# Editing an antibody Fv against a bacterial DUF433 protein

The site on this bacterial DUF433 domain-containing protein posed a mixed chemical problem. Its loops and helical surface placed hydrophobic side chains among acidic and basic ones, so a binder had to cover greasy patches while accommodating both charges.

Target sequence: MEHLMIERNPEIMFGKPVIKGTRITVEFLMRKLADGFTVDEILEMYPHLSLAQILAAFAYAADIIANEIVIEAA

Starting Fv: VH: EVQLVESGGGLVQPGGSLRLSCAASGFTIDDHDIHWVRQAPGKGLEWVAYINLFYGKTSYADSVKGRFTISADTSKNTAYLQMNSLRAEDTAVYYCARGSLFSNLDFDYWGQGTLVTVSS VL: DIQMTQSPSSLSASVGDRVTITCRASQSISNYLAWYQQKPGKAPKLLIYSASSLESGVPSRFSGSRSGTDFTLTISSLQPEDFATYYCQQGTDSNPSFTFGQGTKVEIK

This is the structural model for those sequences.
């Protein structure tokens, strides 16, 4: 699945997947949700963040989980 | 309202130590990089150190490595700069600054600065 | 370390003049270049990020551009409140390095 809003760059956030053009990692957003913040609360805390960007992070995380299942042992 | 307030500056003799504080409000320091940037009297800006608490990353300018330690206390929403083995060339106004989240590798909010004078 | 060479060190200009300030990076830094304004006794203020993006609340007379490792801050029509020192700054998380240019003092006649 293509993730147009997510990027990895070794110069940015240690190469972790981020919302394109930002320092907001997919992992950071998942941690906020795990800590009990709602999507609406996240949007209020980070007013430049859009719902579409949050959903893109969800899609990226879902694909990582799906691809991890099919990783072949060498 | 985002604010950063530095404190702990003062006069100290060469070889001495001083701890600076950067009290943050309007955001949690867990979410941002926190930087120290200094400016010697009549001179330009010099980056000193940063901390990213979420990933536990720190880094230092070569001029301060081994002498300065950046840290933070999340319960107080405060970052610190421990300065040891101080030298005359460390005399400066020390600013703390917040790393932007919605752009990369720039500093969107700065404190007012605190003066450190290293003099015998 | 990446060196940032900023020029000129100072300049004098009249209100309404077009002013340009340049920074040259010693190696490629992509577009990870910021410009700051600092008035006497005050902390720096972010003007431009990512080489050419205008920070919120900054007047549109300020602009930034990039050509390779050369970066330019332009003030299209200098105003009296633009008396300040301007700094460029690069950064990277890879072998973390954050380097400022030496500054450009802008004086109005």
């Amino acid at each position: 699945m293509e993730h147009l809003m997510i990027e990895r760059n070794p110069e940015i956030m240690f190469g972790k997947p981020v919302i394109k053009g930002t320092r907001i990692t997919v992992e950071f957003l998942m941690r906020k949700l795990a800590d009990g913040f709602t999507v609406d609360e996240i949007l209020e805390m980070y007013p430049h963040l859009s719902l579409a960007q949050i959903l893109a992070a969800f899609a990226y995380a879902a694909d990582i989980i799906a691809n991890e299942i099919v990783i072949e042992a060498a | 309202e985002v604010q950063l307030v530095e404190s702990g500056g003062g006069l100290v003799q060469p070889g001495g130590s001083l701890r600076l504080s950067c009290a943050a409000s309007g955001f949690t320091i867990d979410d941002h990089d926190i930087h120290w940037v200094r400016q010697a009297p009549g001179k330009g800006l010099e980056w000193v150190a940063y901390i990213n608490l979420f990933y536990g990353k720190t880094s230092y300018a070569d001029s301060v490595k081994g002498r300065f330690t950046i840290s933070a206390d999340t319960s107080k929403n405060t970052a610190y700069l421990q300065m040891n083995s101080l030298r005359a060339e460390d005399t400066a106004v020390y600013y703390c600054a917040r790393g932007s989240l919605f752009s990369n590798l720039d500093f969107d909010y700065w404190g007012q600065g605190t003066l450190v004078t290293v003099s015998s | 370390d990446i060196q940032m060479t900023q020029s000129p060190s100072s300049l004098s200009a009249s209100v309404g003049d077009r002013v340009t300030i340049t920074c040259r990076a010693s190696q490629s830094i992509s577009n990870y270049l910021a410009w700051y304004q600092q008035k006497p006794g005050k902390a720096p203020k972010l003007l431009i990020y990512s080489a050419s993006s205008l920070e919120s609340g900054v007047p549109s007379r300020f602009s930034g551009s990039r050509s390779g490792t050369d970066f330019t801050l332009t003030i299209s029509s200098l105003q009296p409140e633009d008396f300040a020192t301007y700094y460029c700054q690069q950064g990277t998380d890879s072998n973390p390095s954050f380097t400022f240019g030496q500054g450009t003092k802008v004086e109005i006649k």

All structures and binding effects here were computed, and confirming them would take experiments. H: and L: mark the binder's heavy and light chains, each numbered sequentially, and unprefixed residues belong to the target.

## Design 1: H:S100Y

H:S100, in CDR-H3, only grazed R23. The tyrosine variant's affinity was estimated to be lower than that of the starting Fv, and it was dropped. No reliable pose emerged, so crowding by the ring was only a possible explanation.

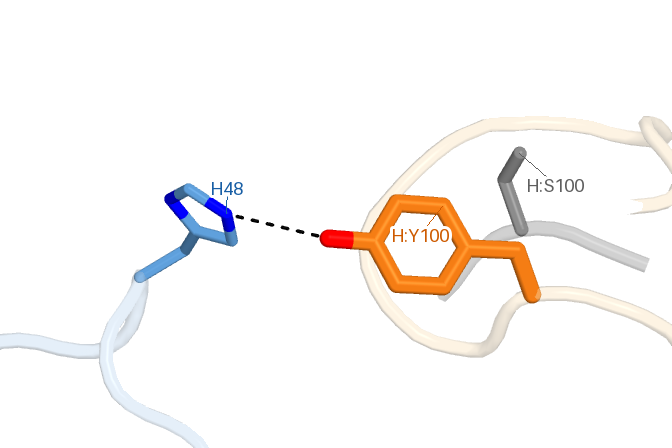
H:S100Y is shown with H48, with the old side chain gray, the new one orange and the target blue. Each close-up shows one of several predicted models, with close polar atoms joined by dashes; some don't hold up in repeat predictions, and the text doesn't count them.

## Design 2: H:D33E + L:Y32H

H:D33 in CDR-H1 formed a salt bridge with R23, while L:Y32 in CDR-L1 hydrogen-bonded to N9 and lay against I12. Together, the edits made predicted binding weaker and were discarded. The pose was uncertain, but either the longer acid or the smaller ring could have fitted less well.

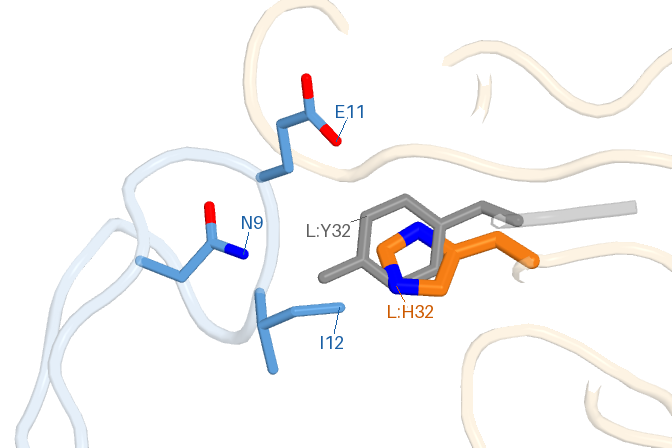
L:Y32H is shown with N9, E11 and I12.

## Design 3: L:S94G

L:S94 in CDR-L3 rested against E11. With glycine there, engagement was expected to be preserved, and the starting Fv remained the best design so far. Glycine made a backbone hydrogen bond with E11, and CDR-H3 gained contacts with G21 and R23. Meanwhile H:F102 lost I24, Y46 and L49, perhaps cancelling those gains.

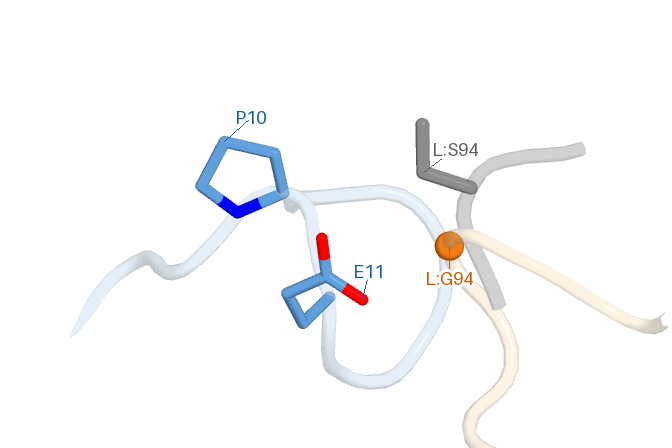
L:S94G appears with P10 and E11.

## Design 4: H:D33R + H:K57F

H:D33 paired with R23, and H:K57 in CDR-H2 leaned on F14. This variant's estimated affinity fell far below that of the best design so far, and it was set aside. It had no dependable pose. Repulsion between the new arginine and R23 was a plausible cause, although the phenylalanine's effect could not be separated.

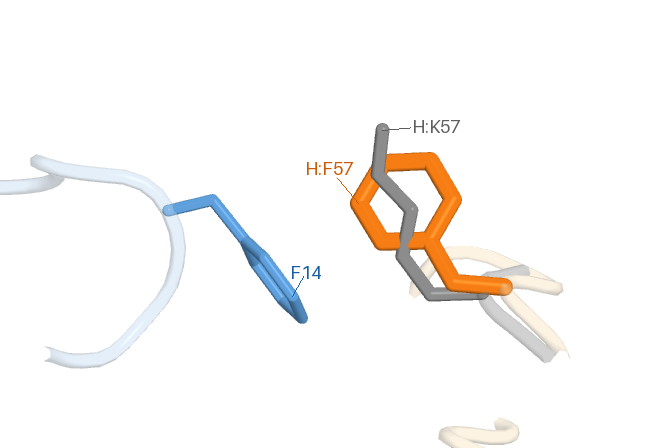
H:K57F is shown with F14, with the variant laid onto the earlier design's pose.

## Design 5: H:D33S + H:L101V

H:D33 supplied a countercharge to R23, while H:L101 in CDR-H3 bonded backbone to backbone with R23 and touched I24 and Y46. The edits made modelled binding much weaker, and neither was kept. The complex could not be placed reliably, but serine's lack of charge and valine's shorter reach may both have mattered.

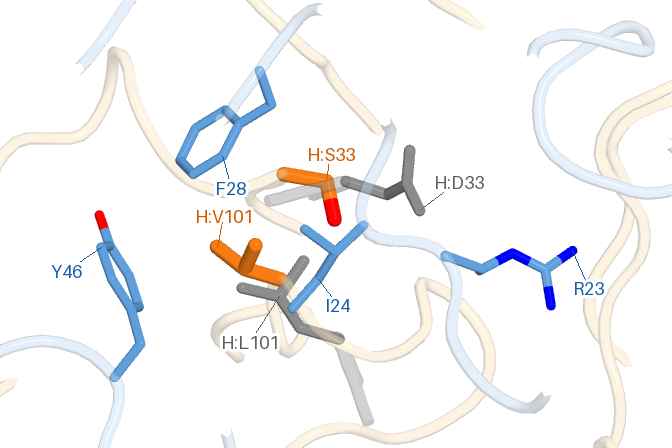
H:D33S + H:L101V is shown with R23, I24, F28 and Y46.

## Design 6: H:N104Y + L:S94R

H:N104 in CDR-H3 contacted I12, T22 and R23 and hydrogen-bonded to the backbone of G21 and T22. L:S94 touched E11. With both edits, engagement was predicted to be enhanced, and this became the best design so far.

The tyrosine kept I12 and the G21 bond, reached E7 with a new hydrogen bond, and bonded to R23 through its own backbone. The arginine lay along P10 and formed a salt bridge with E11. Giving two target acids partners probably helped, though neither edit was tested alone.

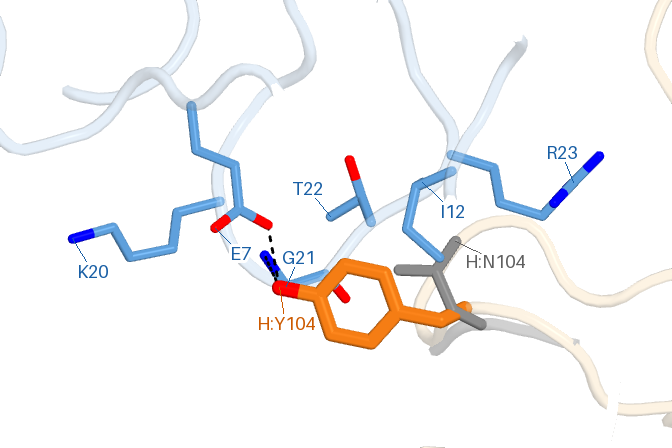
H:N104Y appears with E7, I12, K20, G21, T22 and R23.

## Design 7: H:N52F

H:N52 in CDR-H2 scarcely reached M13. The phenylalanine variant's affinity was estimated to exceed that of the best design so far, and the edit was carried forward. The ring settled against M13, whose nonpolar thioether suits an aromatic neighbour. This apparently outweighed losses elsewhere, including the hydrogen bond from H:Y55 to E27 and the contact of H:L101 with Y46.

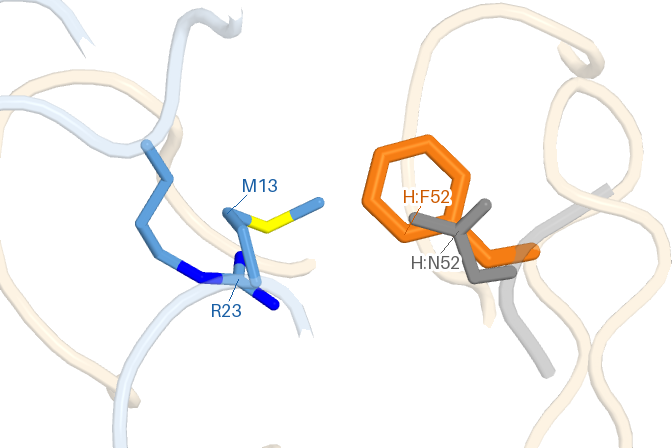
H:N52F is shown with M13 and R23.

## Design 8: H:K57D

H:K57 lay against F14. Aspartate made computed binding weaker, so lysine stayed. The new residue still touched F14, but H:Y55 lost that ring, H:F102 lost T22 and H:L105 lost I12. A short acid may have supported this hydrophobic patch less well than lysine's long aliphatic stem.

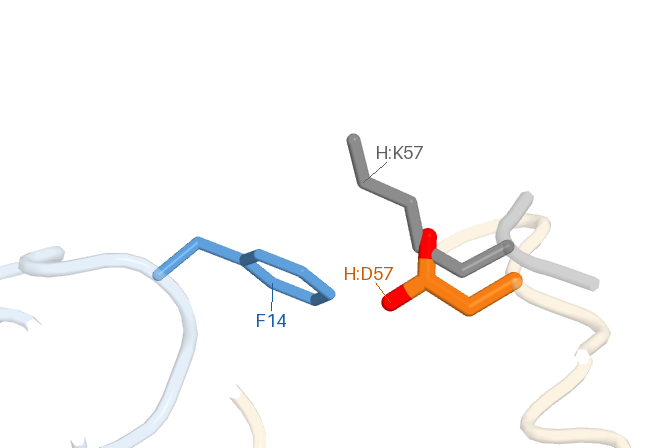
H:K57D appears with F14.

## Design 9: H:S103T

H:S103 in CDR-H3 made only glancing contact with R23. Engagement was expected to hold steady with threonine, which was not adopted. It remained just as marginal to R23, and H:F102 lost T22. The added methyl group seemingly found nothing to cover.

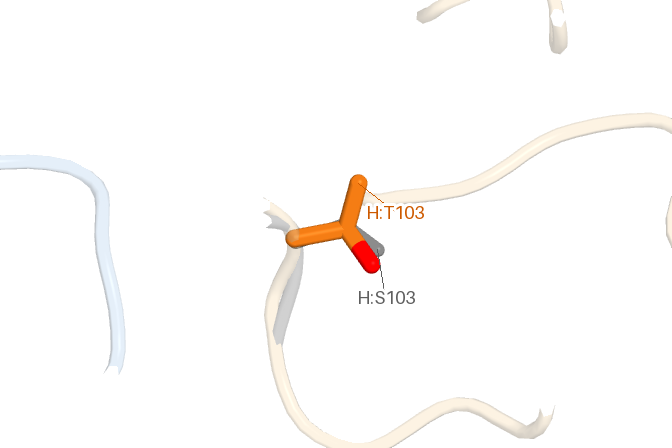
H:S103T is shown with no target residue near enough to draw.

## Design 10: H:F52W

H:F52 sat against M13. The tryptophan variant's estimated affinity was close to that of the best design so far, so phenylalanine remained. The indole kept M13 and also reached R23, suggesting that one ring already supplied most of the useful packing.

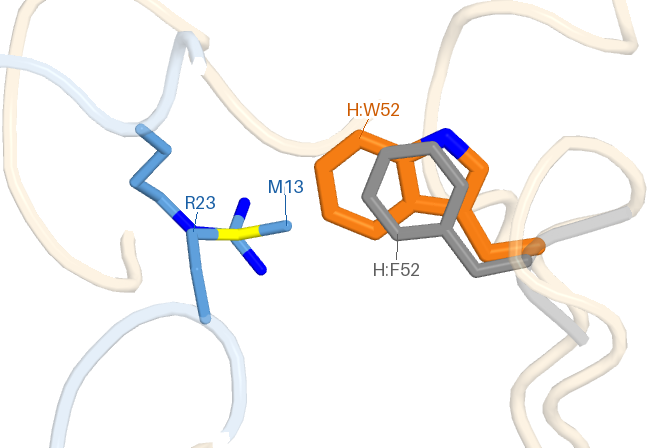
H:F52W appears with M13 and R23.

## Design 11: H:S100I + L:D93H

The backbone of H:S100 now hydrogen-bonded to R23. L:D93 in CDR-L3 formed a salt bridge with R23, bonded to the backbone of E11 and M13, and touched I12, M13 and F14. The pair made predicted binding far weaker and was rejected.

Isoleucine retained the backbone bond. Histidine kept the packing and the E11 bond but lost the salt bridge and the M13 bond. Those losses pointed to the missing carboxylate, although a cost from isoleucine could not be excluded.

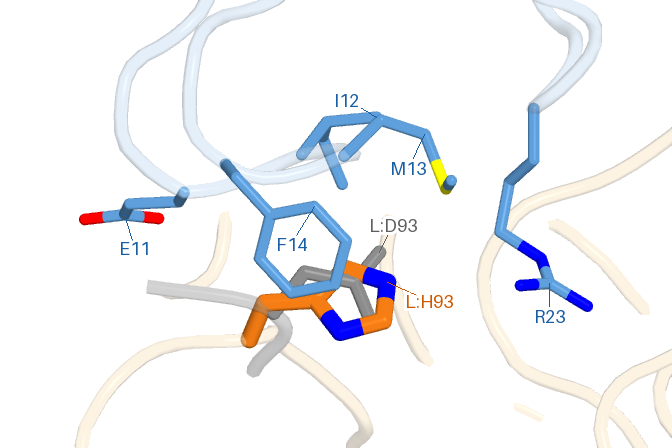
L:D93H is shown with E11, I12, M13, F14 and R23.

## Design 12: H:D31Y

H:D31 in CDR-H1 touched F28 and formed a salt bridge with K32. With tyrosine, engagement was predicted to be impaired, and aspartate was retained. The ring kept F28, added I24 and made hydrogen bonds to T25 and the R23 backbone. These additions apparently did not repay the lost charge pair.

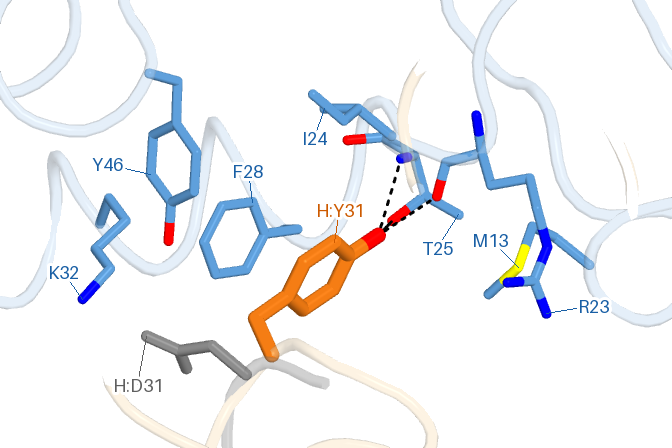
H:D31Y appears with M13, R23, I24, T25, F28, K32 and Y46.

## Design 13: H:K57Q + H:Y104F

H:K57 touched F14, while H:Y104 lay on I12 and G21 and hydrogen-bonded to E7 and the G21 backbone. Estimated affinity dropped below that of the best design so far, and both edits were left behind. Glutamine kept F14, and phenylalanine contacted I12, G21 and T22 but made neither hydrogen bond. Losing the hydroxyl was a likely cost, though losing lysine's charge may have contributed.

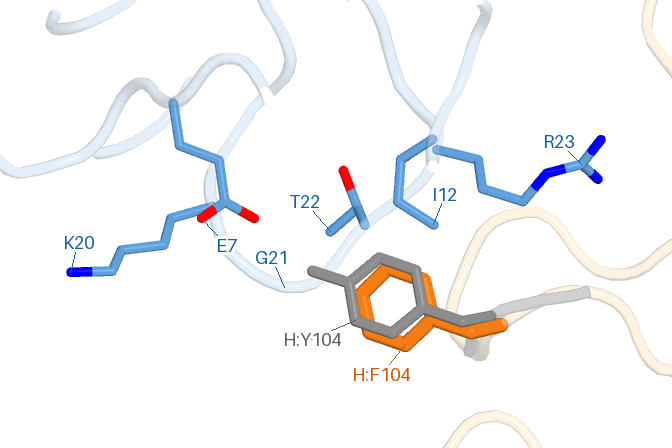
H:Y104F is shown with E7, I12, K20, G21, T22 and R23.

## Design 14: H:D33Y + H:S100A

Both old residues held R23, H:D33 by a salt bridge and H:S100 through its backbone. The edits made modelled binding much weaker and were abandoned. No trustworthy pose resulted. Since alanine could still offer a backbone bond, replacing the acid with a bulky neutral ring seemed the likelier cause.

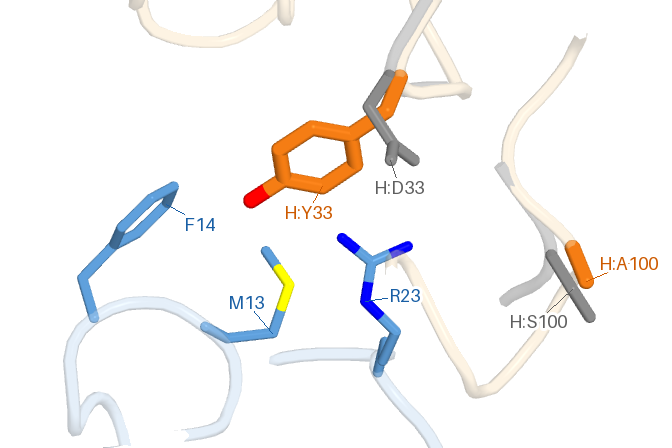
H:D33Y + H:S100A is shown with M13, F14 and R23, with the variant laid onto the earlier design's pose.

## Design 15: H:F102T + H:L105F

In CDR-H3, H:F102 spanned T22, I24, Y46, H48 and L49, and H:L105 touched I12. With both edits, engagement was expected to be enhanced, and the pair was kept.

Threonine retained only Y46 and H48, while the new phenylalanine covered I12 and R23. H:L101 gained F28 and Y46, and H:H32 hydrogen-bonded to Y46. Moving bulk along the loop may have let its neighbours sit closer, but neither edit could be credited separately.

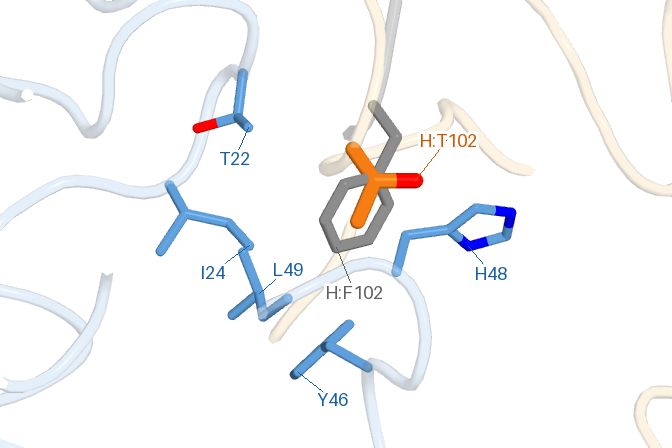
H:F102T appears with T22, I24, Y46, H48 and L49.

## H:N52F + H:F102T + H:N104Y + H:L105F + L:S94R

Design 15, carrying these edits, was the best overall and was predicted to bind far better than the starting Fv, with a confidently modelled interface.

Final sequence: VH: EVQLVESGGGLVQPGGSLRLSCAASGFTIDDHDIHWVRQAPGKGLEWVAYIFLFYGKTSYADSVKGRFTISADTSKNTAYLQMNSLRAEDTAVYYCARGSLTSYFDFDYWGQGTLVTVSS VL: DIQMTQSPSSLSASVGDRVTITCRASQSISNYLAWYQQKPGKAPKLLIYSASSLESGVPSRFSGSRSGTDFTLTISSLQPEDFATYYCQQGTDRNPSFTFGQGTKVEIK

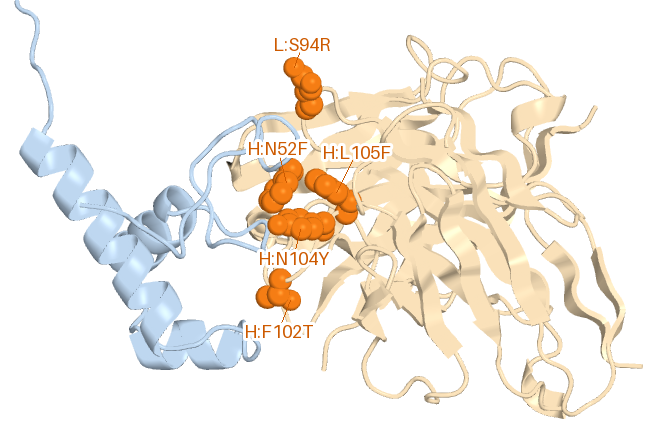
The whole final complex is shown with the target pale blue, the binder pale orange and side chains that differ from the start as orange spheres.

## What this target wanted from a binder

The predictions favored aspartates at H:33 and L:93 for R23, and at H:31 for K32. Every design that replaced one fared worse, although only H:D31 was changed alone. Facing the target's acids, they favored the combination of a hydroxyl-bearing ring at H:104 for E7 and arginine at L:94 for E11.

For the hydrophobic patches, they favored an aromatic at H:52 against M13, and a small residue at H:102 paired with a ring at H:105 over I12 and R23. The preferred interface also retained H:L101 along R23 and I24, H:K57 on F14 and L:Y32 at N9. H:F54 and H:Y55 made broad contacts but were never varied.

The predictions argued against removing those aspartates, even for extra contacts, and against tyrosine at H:100 or aspartate at H:57. Tryptophan at H:52, threonine at H:103 and glycine at L:94 offered no clear gain.